# Design review: a minibinder for a GntR family regulator

The binder covers a largely helical surface of a GntR family transcriptional regulator from Carnobacteriaceae, where exposed hydrophobic side chains are bordered by charged ones. Every structure and binding outcome here is computed, and nothing has been measured.

Target sequence, possibly one domain of the protein: MPIVFNKRDPIYVQVIQDFKEKIAAGVLQPGQQVPSRRELASQYKINPNTVQRAYKEMEAEKLIFTDGNSPSRITEDQSILKAVRREWIDQAVTDFVESIRPIDIPLEEVMGMIQEKMTHSENQPLKEEHHD

Starting binder, 75 residues: SEDEKRMERKLEPLTSEKLELFADRADGFYDRLDKIDRAIREGGQMDPETDRFLRGLFEVYRIMSRAAEKVRARR

Modelled complex:
């Protein structure tokens, strides 16, 4: 599904968030080349200057890098990649807390439910039992 | 399930407006977590403790989403 921009947020911010989500989901891999400014602008149907601003911001955050005259690539820095995933998880937790605020569920009860489900998952991990 | 029925009882007193807001947020969150969970399972580099937390959170969201759907269906 192509990205659909809302009108509330600056477009360059939405481009950055789209990249971060794709990095967290593994759609964009470490070291993967990103499209040129013109290619992305064409794909997203937005102004190339907007893409340039988004790329400049992502480079400042070290999410992408340019090696000489080569096209920009997704960082290979695992600490940055883990921080992107952690940021997404932190936002998910924040959104969860805000979603339950209107109902009067004691926080201790919610935490207990999460802990119980963590224990069930620990007893049957899907992938990690095939290692040596 | 007992957890789901307990959640239904907690959601029943909400106004229809609050219940729909809650259900929309729960469903949207479920989609976001599902994308991350799939990426982690297919080759992500998430530490085991965080992975267990995600799975637990994911299941709590499922219980809440199912409970909200049932309460909404009764209105």
């Amino acid at each position: 599904m192509p990205i659909v921009f809302n009108k509330r947020d600056p477009i360059y911010v939405q481009v950055i968030q789209d990249f971060k989500e794709k990095i967290a989901a593994g759609v964009l891999q470490p070291g993967q080349q990103v499209p040129s400014r013109r290619e992305l602008a064409s794909q997203y149907k937005i102004n190339p200057n907007t893409v340039q601003r988004a790329y400049k911001e992502m480079e400042a955050e070290k999410l992408i890098f340019t090696d000489g005259n080569s096209p920009s690539r997704i960082t290979e820095d695992q600490s940055i990649l883990k921080a992107v995933r952690r940021e997404w998880i932190d936002q998910a937790v924040t959104d969860f807390v805000e979603s339950i605020r209107p109902i009067d569920i004691p926080l201790e009860e919610v935490m207990g439910m999460i802990q119980e489900k963590m224990t069930h998952s620990e007893n049957q991990p899907l992938k990690e039992e095939h290692h040596d | 399930s007992e957890d789901e029925k307990r959640m239904e009882r907690k959601l029943e007193p909400l106004t229809s407006e609050k219940l729909e807001l809650f259900a929309d947020r729960a469903d949207g969150f479920y989609d976001r977590l599902d994308k991350i969970d799939r990426a982690i399972r297919e080759g992500g580099q998430m530490d085991p403790e965080t992975d267990r937390f995600l799975r637990g959170l994911f299941e709590v969201y499922r219980i809440m989403s199912r409970a909200a759907e049932k309460v909404r269906a009764r209105r």

In the starting model, binder helix 1 lies by target Ile103, Ile105 and Met113. Helix 2 runs from target Ile103 past Phe96 to Trp88, and helix 3 covers Ile89, Val93, Ile114 and Met118. All mutations are in the binder, and each design is built on and compared with the current lead, initially this starting binder.

## 1. Arg6Asn + Ile63Tyr

With Arg6Asn + Ile63Tyr, predicted binding appears diminished. Binder Arg6, in helix 1, has no stable partner to lose, whereas Ile63, in helix 3, rests against target Met113. Tyrosine may be too bulky there, but the variant cannot be placed reliably on the target, so this remains an inference.

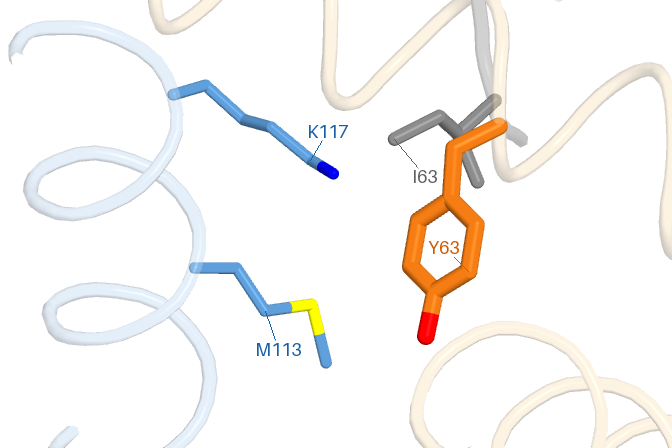
Ile63Tyr near target Met113 and Lys117, with the old side chain gray, the new one orange and target residues blue. Throughout, dashed lines are the polar contacts of just the one model drawn; the text goes by what most predictions agree on, which may be fewer bonds.

## 2. Arg6Met + Ile63Phe

Arg6Met + Ile63Phe loosens the binder's modelled hold. Neither new side chain settles against the target, and the binder shifts, losing its Asp3 salt bridge to target Lys117 and its Met46 contact with target Arg85. Both aromatics at position 63 may fit poorly beside target Met113, although each comes with the loss of Arg6.

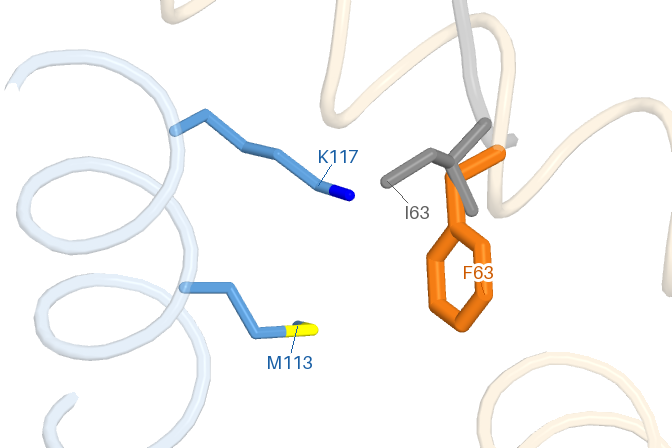
Ile63Phe beside target Met113 and Lys117.

## 3. Phe29His + Arg32Tyr + Phe53Val + Met64Tyr

The binder bearing Phe29His + Arg32Tyr + Phe53Val + Met64Tyr is predicted to fall far short of the current lead. Arg32 has no regular partner, but the others hold hydrophobic contacts: Phe29 around target Phe96, Phe53 with target Val93, Ile114 and Met118, and Met64 with target Ile100. The variant yields no dependable complex, and no single mutation can be blamed.

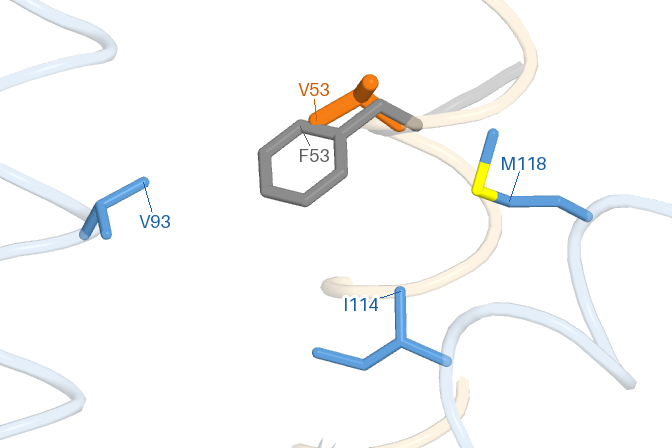
Phe53Val overlaid on the earlier pose, with target Val93, Ile114 and Met118.

## 4. Leu11Lys + Leu33Met

With Leu11Lys + Leu33Met, binding is expected to decrease sharply. Binder Leu11 lies against target Ile103, while Leu33 only grazes target Trp88 and Ala92. Putting a charge against isoleucine is a plausible cost, though the variant's placement is too uncertain to confirm it.

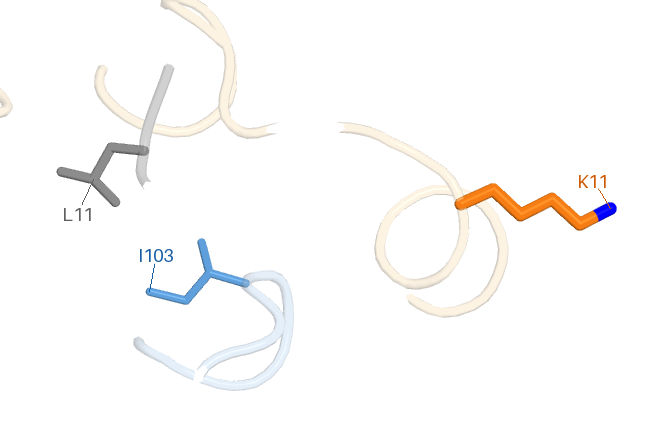
Leu11Lys overlaid on the earlier pose, next to target Ile103.

## 5. Gly56Asp

In the presence of Gly56Asp, computed binding appears weaker. Glycine in helix 3 hardly reaches the target, while aspartate meets target Lys117 and Met118 and hydrogen-bonds to Ser121. However, binder Phe53 loses target Ile114, and binder Glu59 loses target Lys117. The added carboxylate probably disturbs the close fit of this helix.

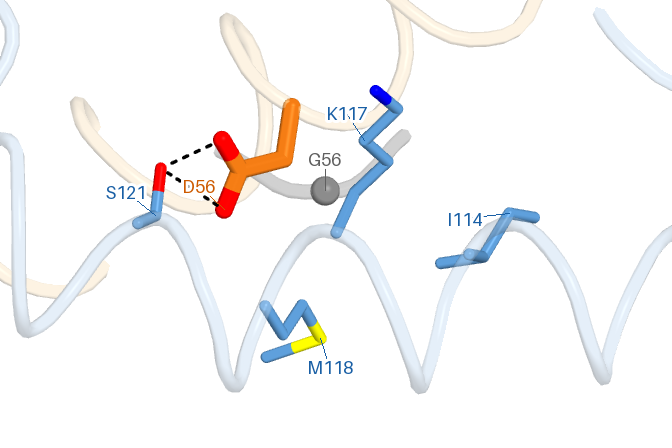
Gly56Asp among target Ile114, Lys117, Met118 and Ser121.

## 6. Lys18Arg + Arg32Ser

Lys18Arg + Arg32Ser tightens the predicted hold, and this design becomes the current lead. In helix 2, Lys18 only brushes target Pro102, whereas arginine hydrogen-bonds to its backbone. Position 32 stays off the interface. Binder Arg25, Tyr61 and Met64 also gain contacts with target Pro102, Ile100 and Val110, respectively. The hydrogen bond may explain the gain, but neither mutation is tested alone.

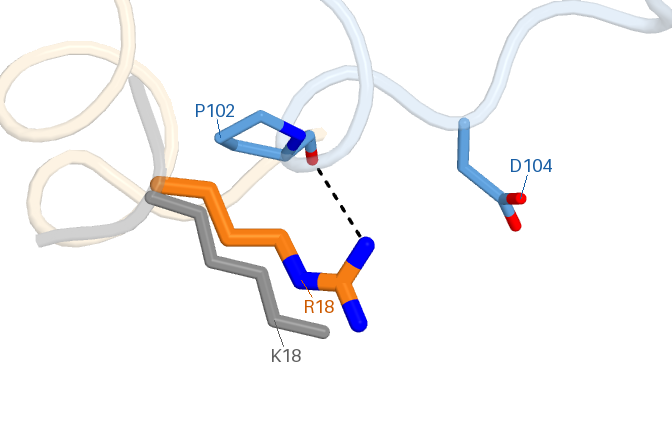
Lys18Arg near target Pro102 and Asp104, with the old binder overlaid on the new pose.

## 7. Phe29Trp + Leu57Ile

The binder bearing Phe29Trp + Leu57Ile performs like the current lead in the predictions and is not adopted. Both positions keep their contact with target Phe96, tryptophan adding Ser99 and isoleucine adding Ile114. Binder Arg18 also gains a salt bridge to target Asp104. The patch seems to tolerate these hydrophobic exchanges without rewarding the extra contacts.

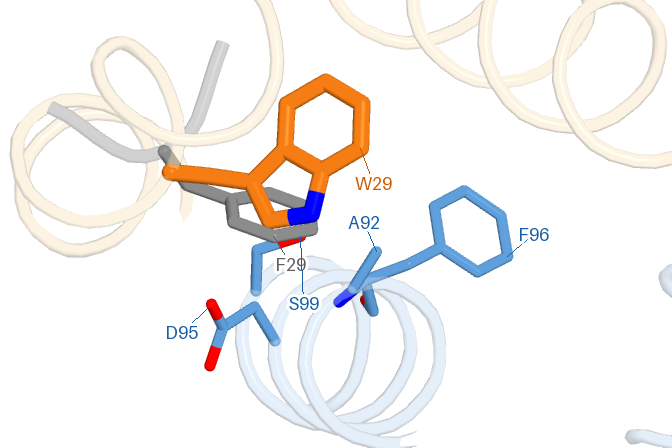
Phe29Trp with target Ala92, Asp95, Phe96 and Ser99.

## 8. Ile36Trp

With Ile36Trp, binding is expected to stay level, so isoleucine remains. Either side chain lies against target Trp88 from helix 2. The larger ring finds no new partner, which may be why it adds nothing.

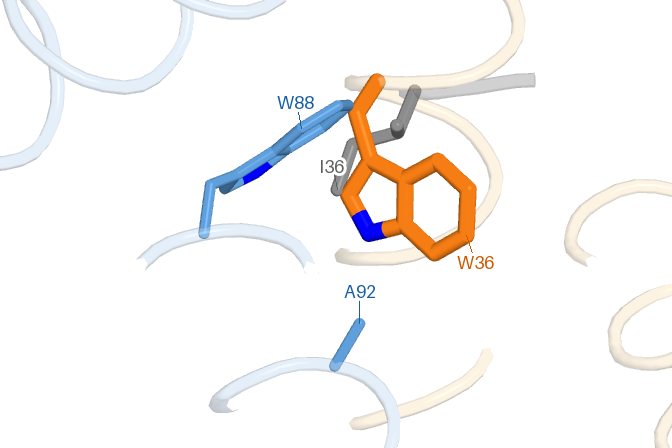
Ile36Trp beside target Trp88 and Ala92.

## 9. Arg6Lys + Leu21Phe + Phe53Tyr + Glu59Pro

With Arg6Lys + Leu21Phe + Phe53Tyr + Glu59Pro, predicted binding appears greatly diminished. In the current lead, binder Leu21 touches target Pro102, Glu59 touches target Lys117, and Phe53 occupies a hydrophobic patch. Proline could break helix 3, and the tyrosine hydroxyl could be awkward to bury, but no reliable model emerges to distinguish the causes.

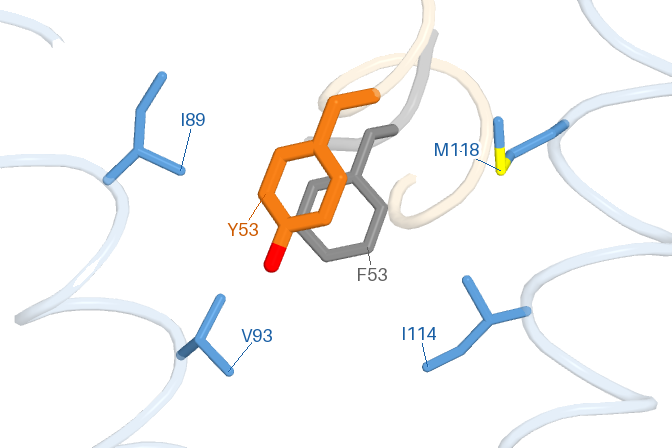
Phe53Tyr overlaid on the earlier pose, with target Ile89, Val93, Ile114 and Met118.

## 10. Leu11Phe + Leu14Tyr

Leu11Phe + Leu14Tyr makes the modelled hold much looser. Both leucines, one in helix 1 and one in the following loop, contact target Ile103. Rigid aromatic rings may crowd this corner or disturb the binder's own fold, although the variant's position on the target is unresolved.

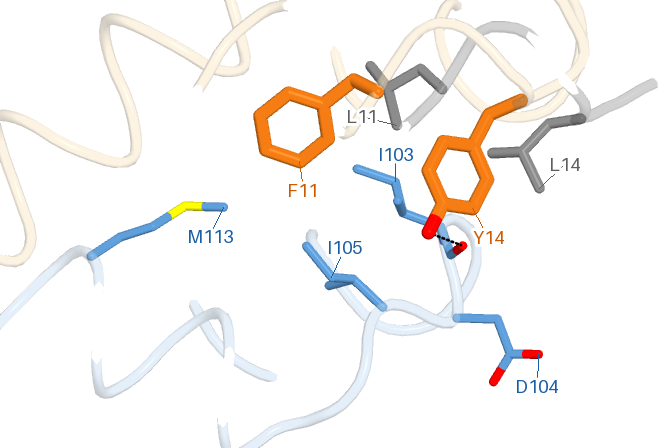
Leu14Tyr and Leu11Phe near target Ile103, Asp104, Ile105 and Met113.

## 11. Phe53Thr

The binder bearing Phe53Thr is predicted to outperform the current lead by a wide margin, and replaces it. Phenylalanine contacts target Val93, Ile114 and Met118, while threonine keeps Met118 and turns to Ile89. The whole binder shifts: its Lys10, Leu14 and Leu21 gain target Pro106, Ile105 and Ile103, respectively, while its Met7, Leu11 and Leu21 release target Ile105, Ile103 and Pro102.

Removing the ring may let the helices settle into a better position. The similarly sized valine in design 3 comes with three other mutations, so it cannot show whether small size is enough or the hydroxyl matters too.

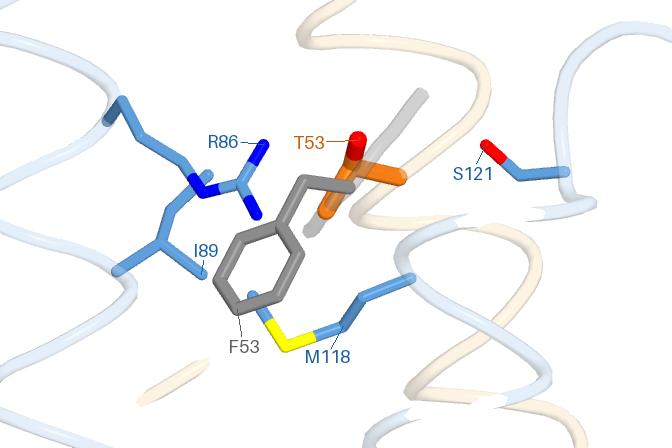
Phe53Thr with target Arg86, Ile89, Met118 and Ser121, the old binder overlaid on the new pose.

## 12. Ala39Trp + Glu49Gln

With Ala39Trp + Glu49Gln, binding is expected to drop steeply. Binder Ala39 sits against target Trp88, but tryptophan meets target Ala25 and Arg85 instead. Neutral Gln49 loses the salt bridge to target Lys82. The binder shifts, reversing the exchanges around target Ile103 seen in design 11. Added bulk, lost charge or both could be responsible.

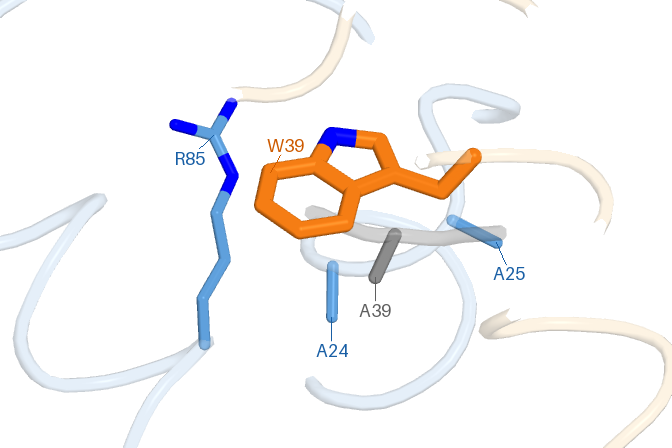
Ala39Trp near target Ala24, Ala25 and Arg85, with the old binder overlaid on the new pose.

## 13. Ser1Tyr + Leu14Phe + Arg25Gln + Ile40Val

In the presence of Ser1Tyr + Leu14Phe + Arg25Gln + Ile40Val, computed binding appears far weaker. Binder Arg25 lies along target Phe96, Ser99 and Ile100 and hydrogen-bonds to the Ser99 backbone, a reach glutamine may lack. Ile40 contacts target Arg85 and Trp88, Leu14 contacts target Ile103 and Ile105, and Ser1 is free. No trustworthy complex emerges, but an aromatic at position 14 again accompanies a large loss.

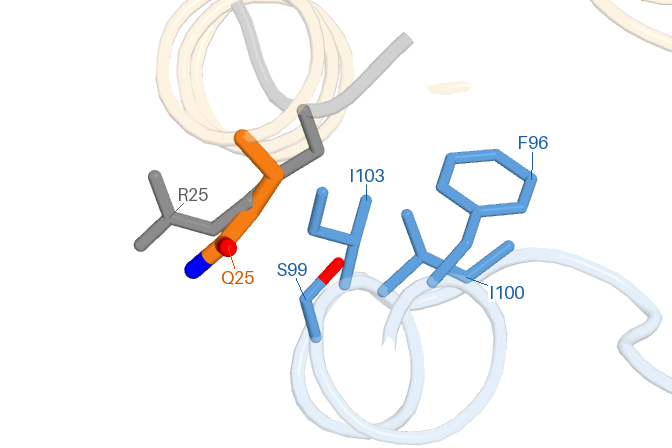
Arg25Gln overlaid on the earlier pose, with target Phe96, Ser99, Ile100 and Ile103.

## 14. Lys10Met + Arg25Lys + Gln45Met + Ser65Lys

Lys10Met + Arg25Lys + Gln45Met + Ser65Lys gives a tighter predicted hold and becomes the current lead. Met10 adds target Ile105 and Val110 to the lysine's partners, Pro106 and Glu109. In the binder's second loop, Met45 retains target Ala24, Ala25 and Gly26 and the backbone hydrogen bond to Arg85, and adds Pro30. Lys25 keeps the arginine's packing without its hydrogen bond, and position 65 stays clear of the target. Broader nonpolar contact may help, but the gain belongs to the set.

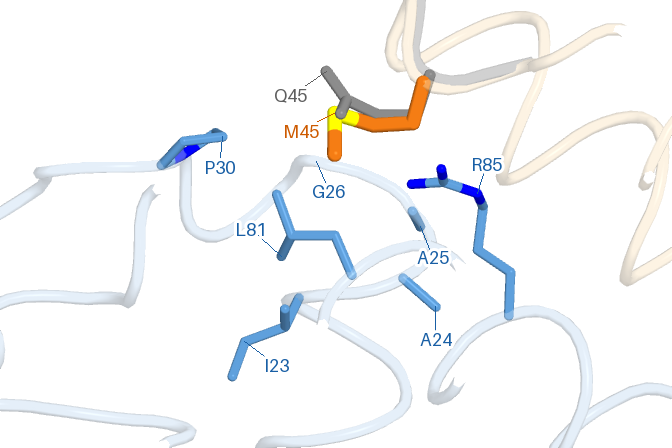
Gln45Met among target Ile23, Ala24, Ala25, Gly26, Pro30, Leu81 and Arg85.

## 15. Asp3Gly + Ala39Gly

The binder bearing Asp3Gly + Ala39Gly is predicted to match the current lead, which stays. Removing Asp3 sacrifices a salt bridge to target Lys117 but also ends a like-charge approach to target Glu116. Gly39 loses target Trp88, while binder Arg6 gains a salt bridge to target Glu109. These effects may offset one another.

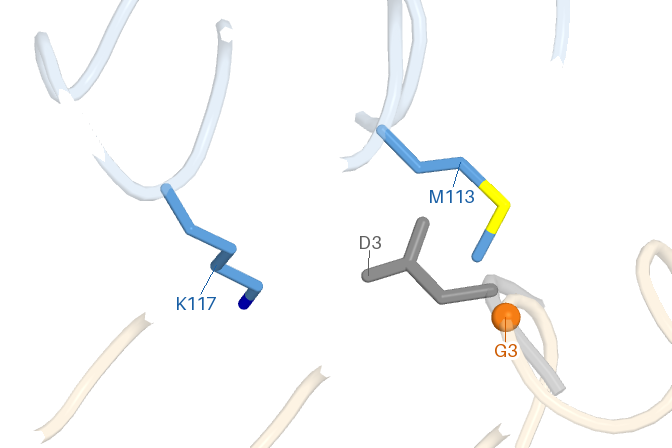
Asp3Gly near target Met113 and Lys117.

## 16. Met10Lys

With Met10Lys, binding is expected to remain level, and methionine is kept. Lysine retains target Pro106 but gives up Ile105, Glu109 and Val110, while binder Val60 regains target Met113. This reversion suggests that the gain in design 14 does not depend on Met10, despite its broader contact.

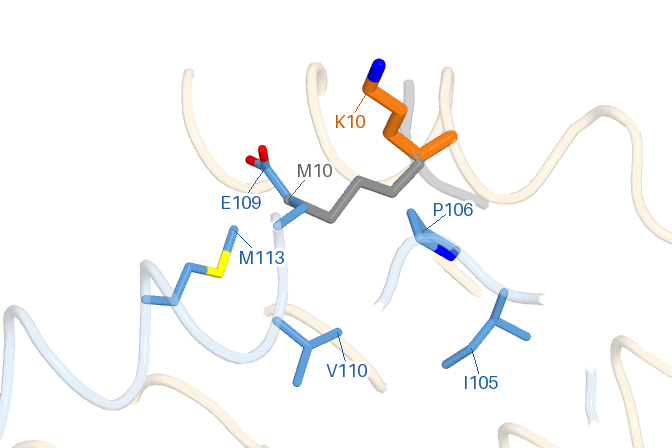
Met10Lys with target Ile105, Pro106, Glu109, Val110 and Met113.

## 17. Leu21Ala + Lys25Glu + Asp47Pro + Thr53Ile

With Leu21Ala + Lys25Glu + Asp47Pro + Thr53Ile, predicted binding appears severely diminished. The mutations shorten the side chain facing target Ile103, reverse the charge beside target Phe96, remove the salt bridge partner of target Arg85 and enlarge the residue facing target Ile89 and Met118. Any could contribute, and the variant cannot be positioned with confidence.

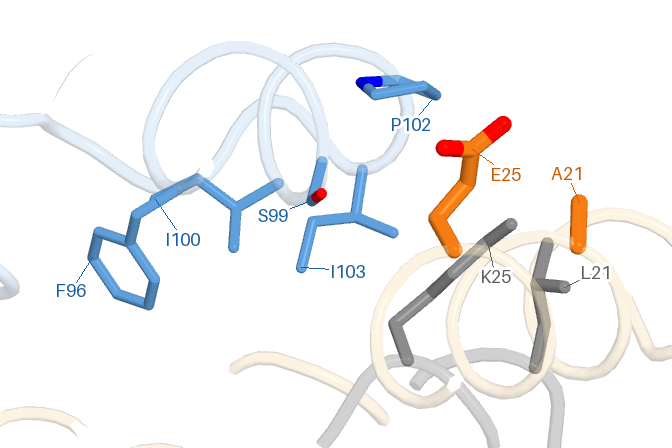
Lys25Glu and Leu21Ala overlaid on the earlier pose, with target Phe96, Ser99, Ile100, Pro102 and Ile103.

## What this target wants from a binder

The best overall is design 14, carrying Lys10Met + Lys18Arg + Arg25Lys + Arg32Ser + Gln45Met + Phe53Thr + Ser65Lys. It is predicted to bind far better than the starting binder, with a confidently modelled interface.

Final sequence: SEDEKRMERMLEPLTSERLELFADKADGFYDSLDKIDRAIREGGMMDPETDRTLRGLFEVYRIMKRAAEKVRARR

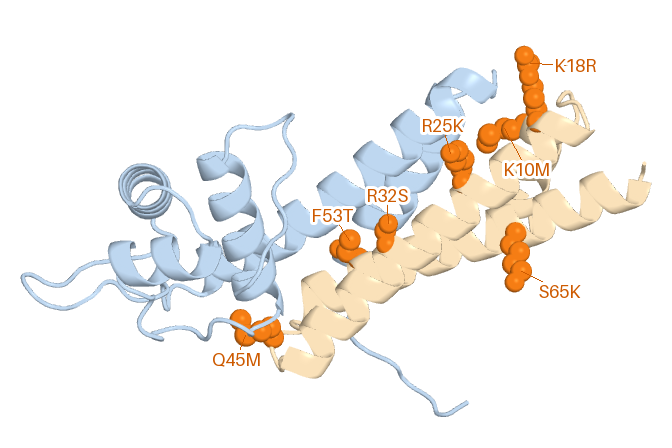
The whole final complex, with the target pale blue, the binder pale orange and side chains that differ from the start as orange spheres.

The predictions favor hydrophobic coverage along the target's helices. Binder Phe29, Leu57 and Met64 cover target Val93 and Phe96, while Ile36, Ala39 and Ile40 cover target Trp88. Binder Leu14, Leu21 and Phe22 meet target Ile100, Ile103 and Ile105, and Val60 and Ile63 meet target Ile114 and Met113. The clearest preference is threonine over phenylalanine at binder position 53, facing target Ile89 and Met118.

Around this core, the favored designs have arginine at binder position 18 and a long basic side chain at 25. Acidic binder residues 47 and 49 pair with target Arg85 and Lys82, and binder Met45 reaches target Pro30. Position 10 accepts methionine or lysine, and tryptophan at 29 or 36 brings no predicted benefit.

The predictions argue against aspartate at binder position 56. They also discourage aromatics at 11, 14, 39 and 63, lysine at 11, proline at 47 or 59, and removing the negative charge at 49, although these warnings rest only on combined mutations.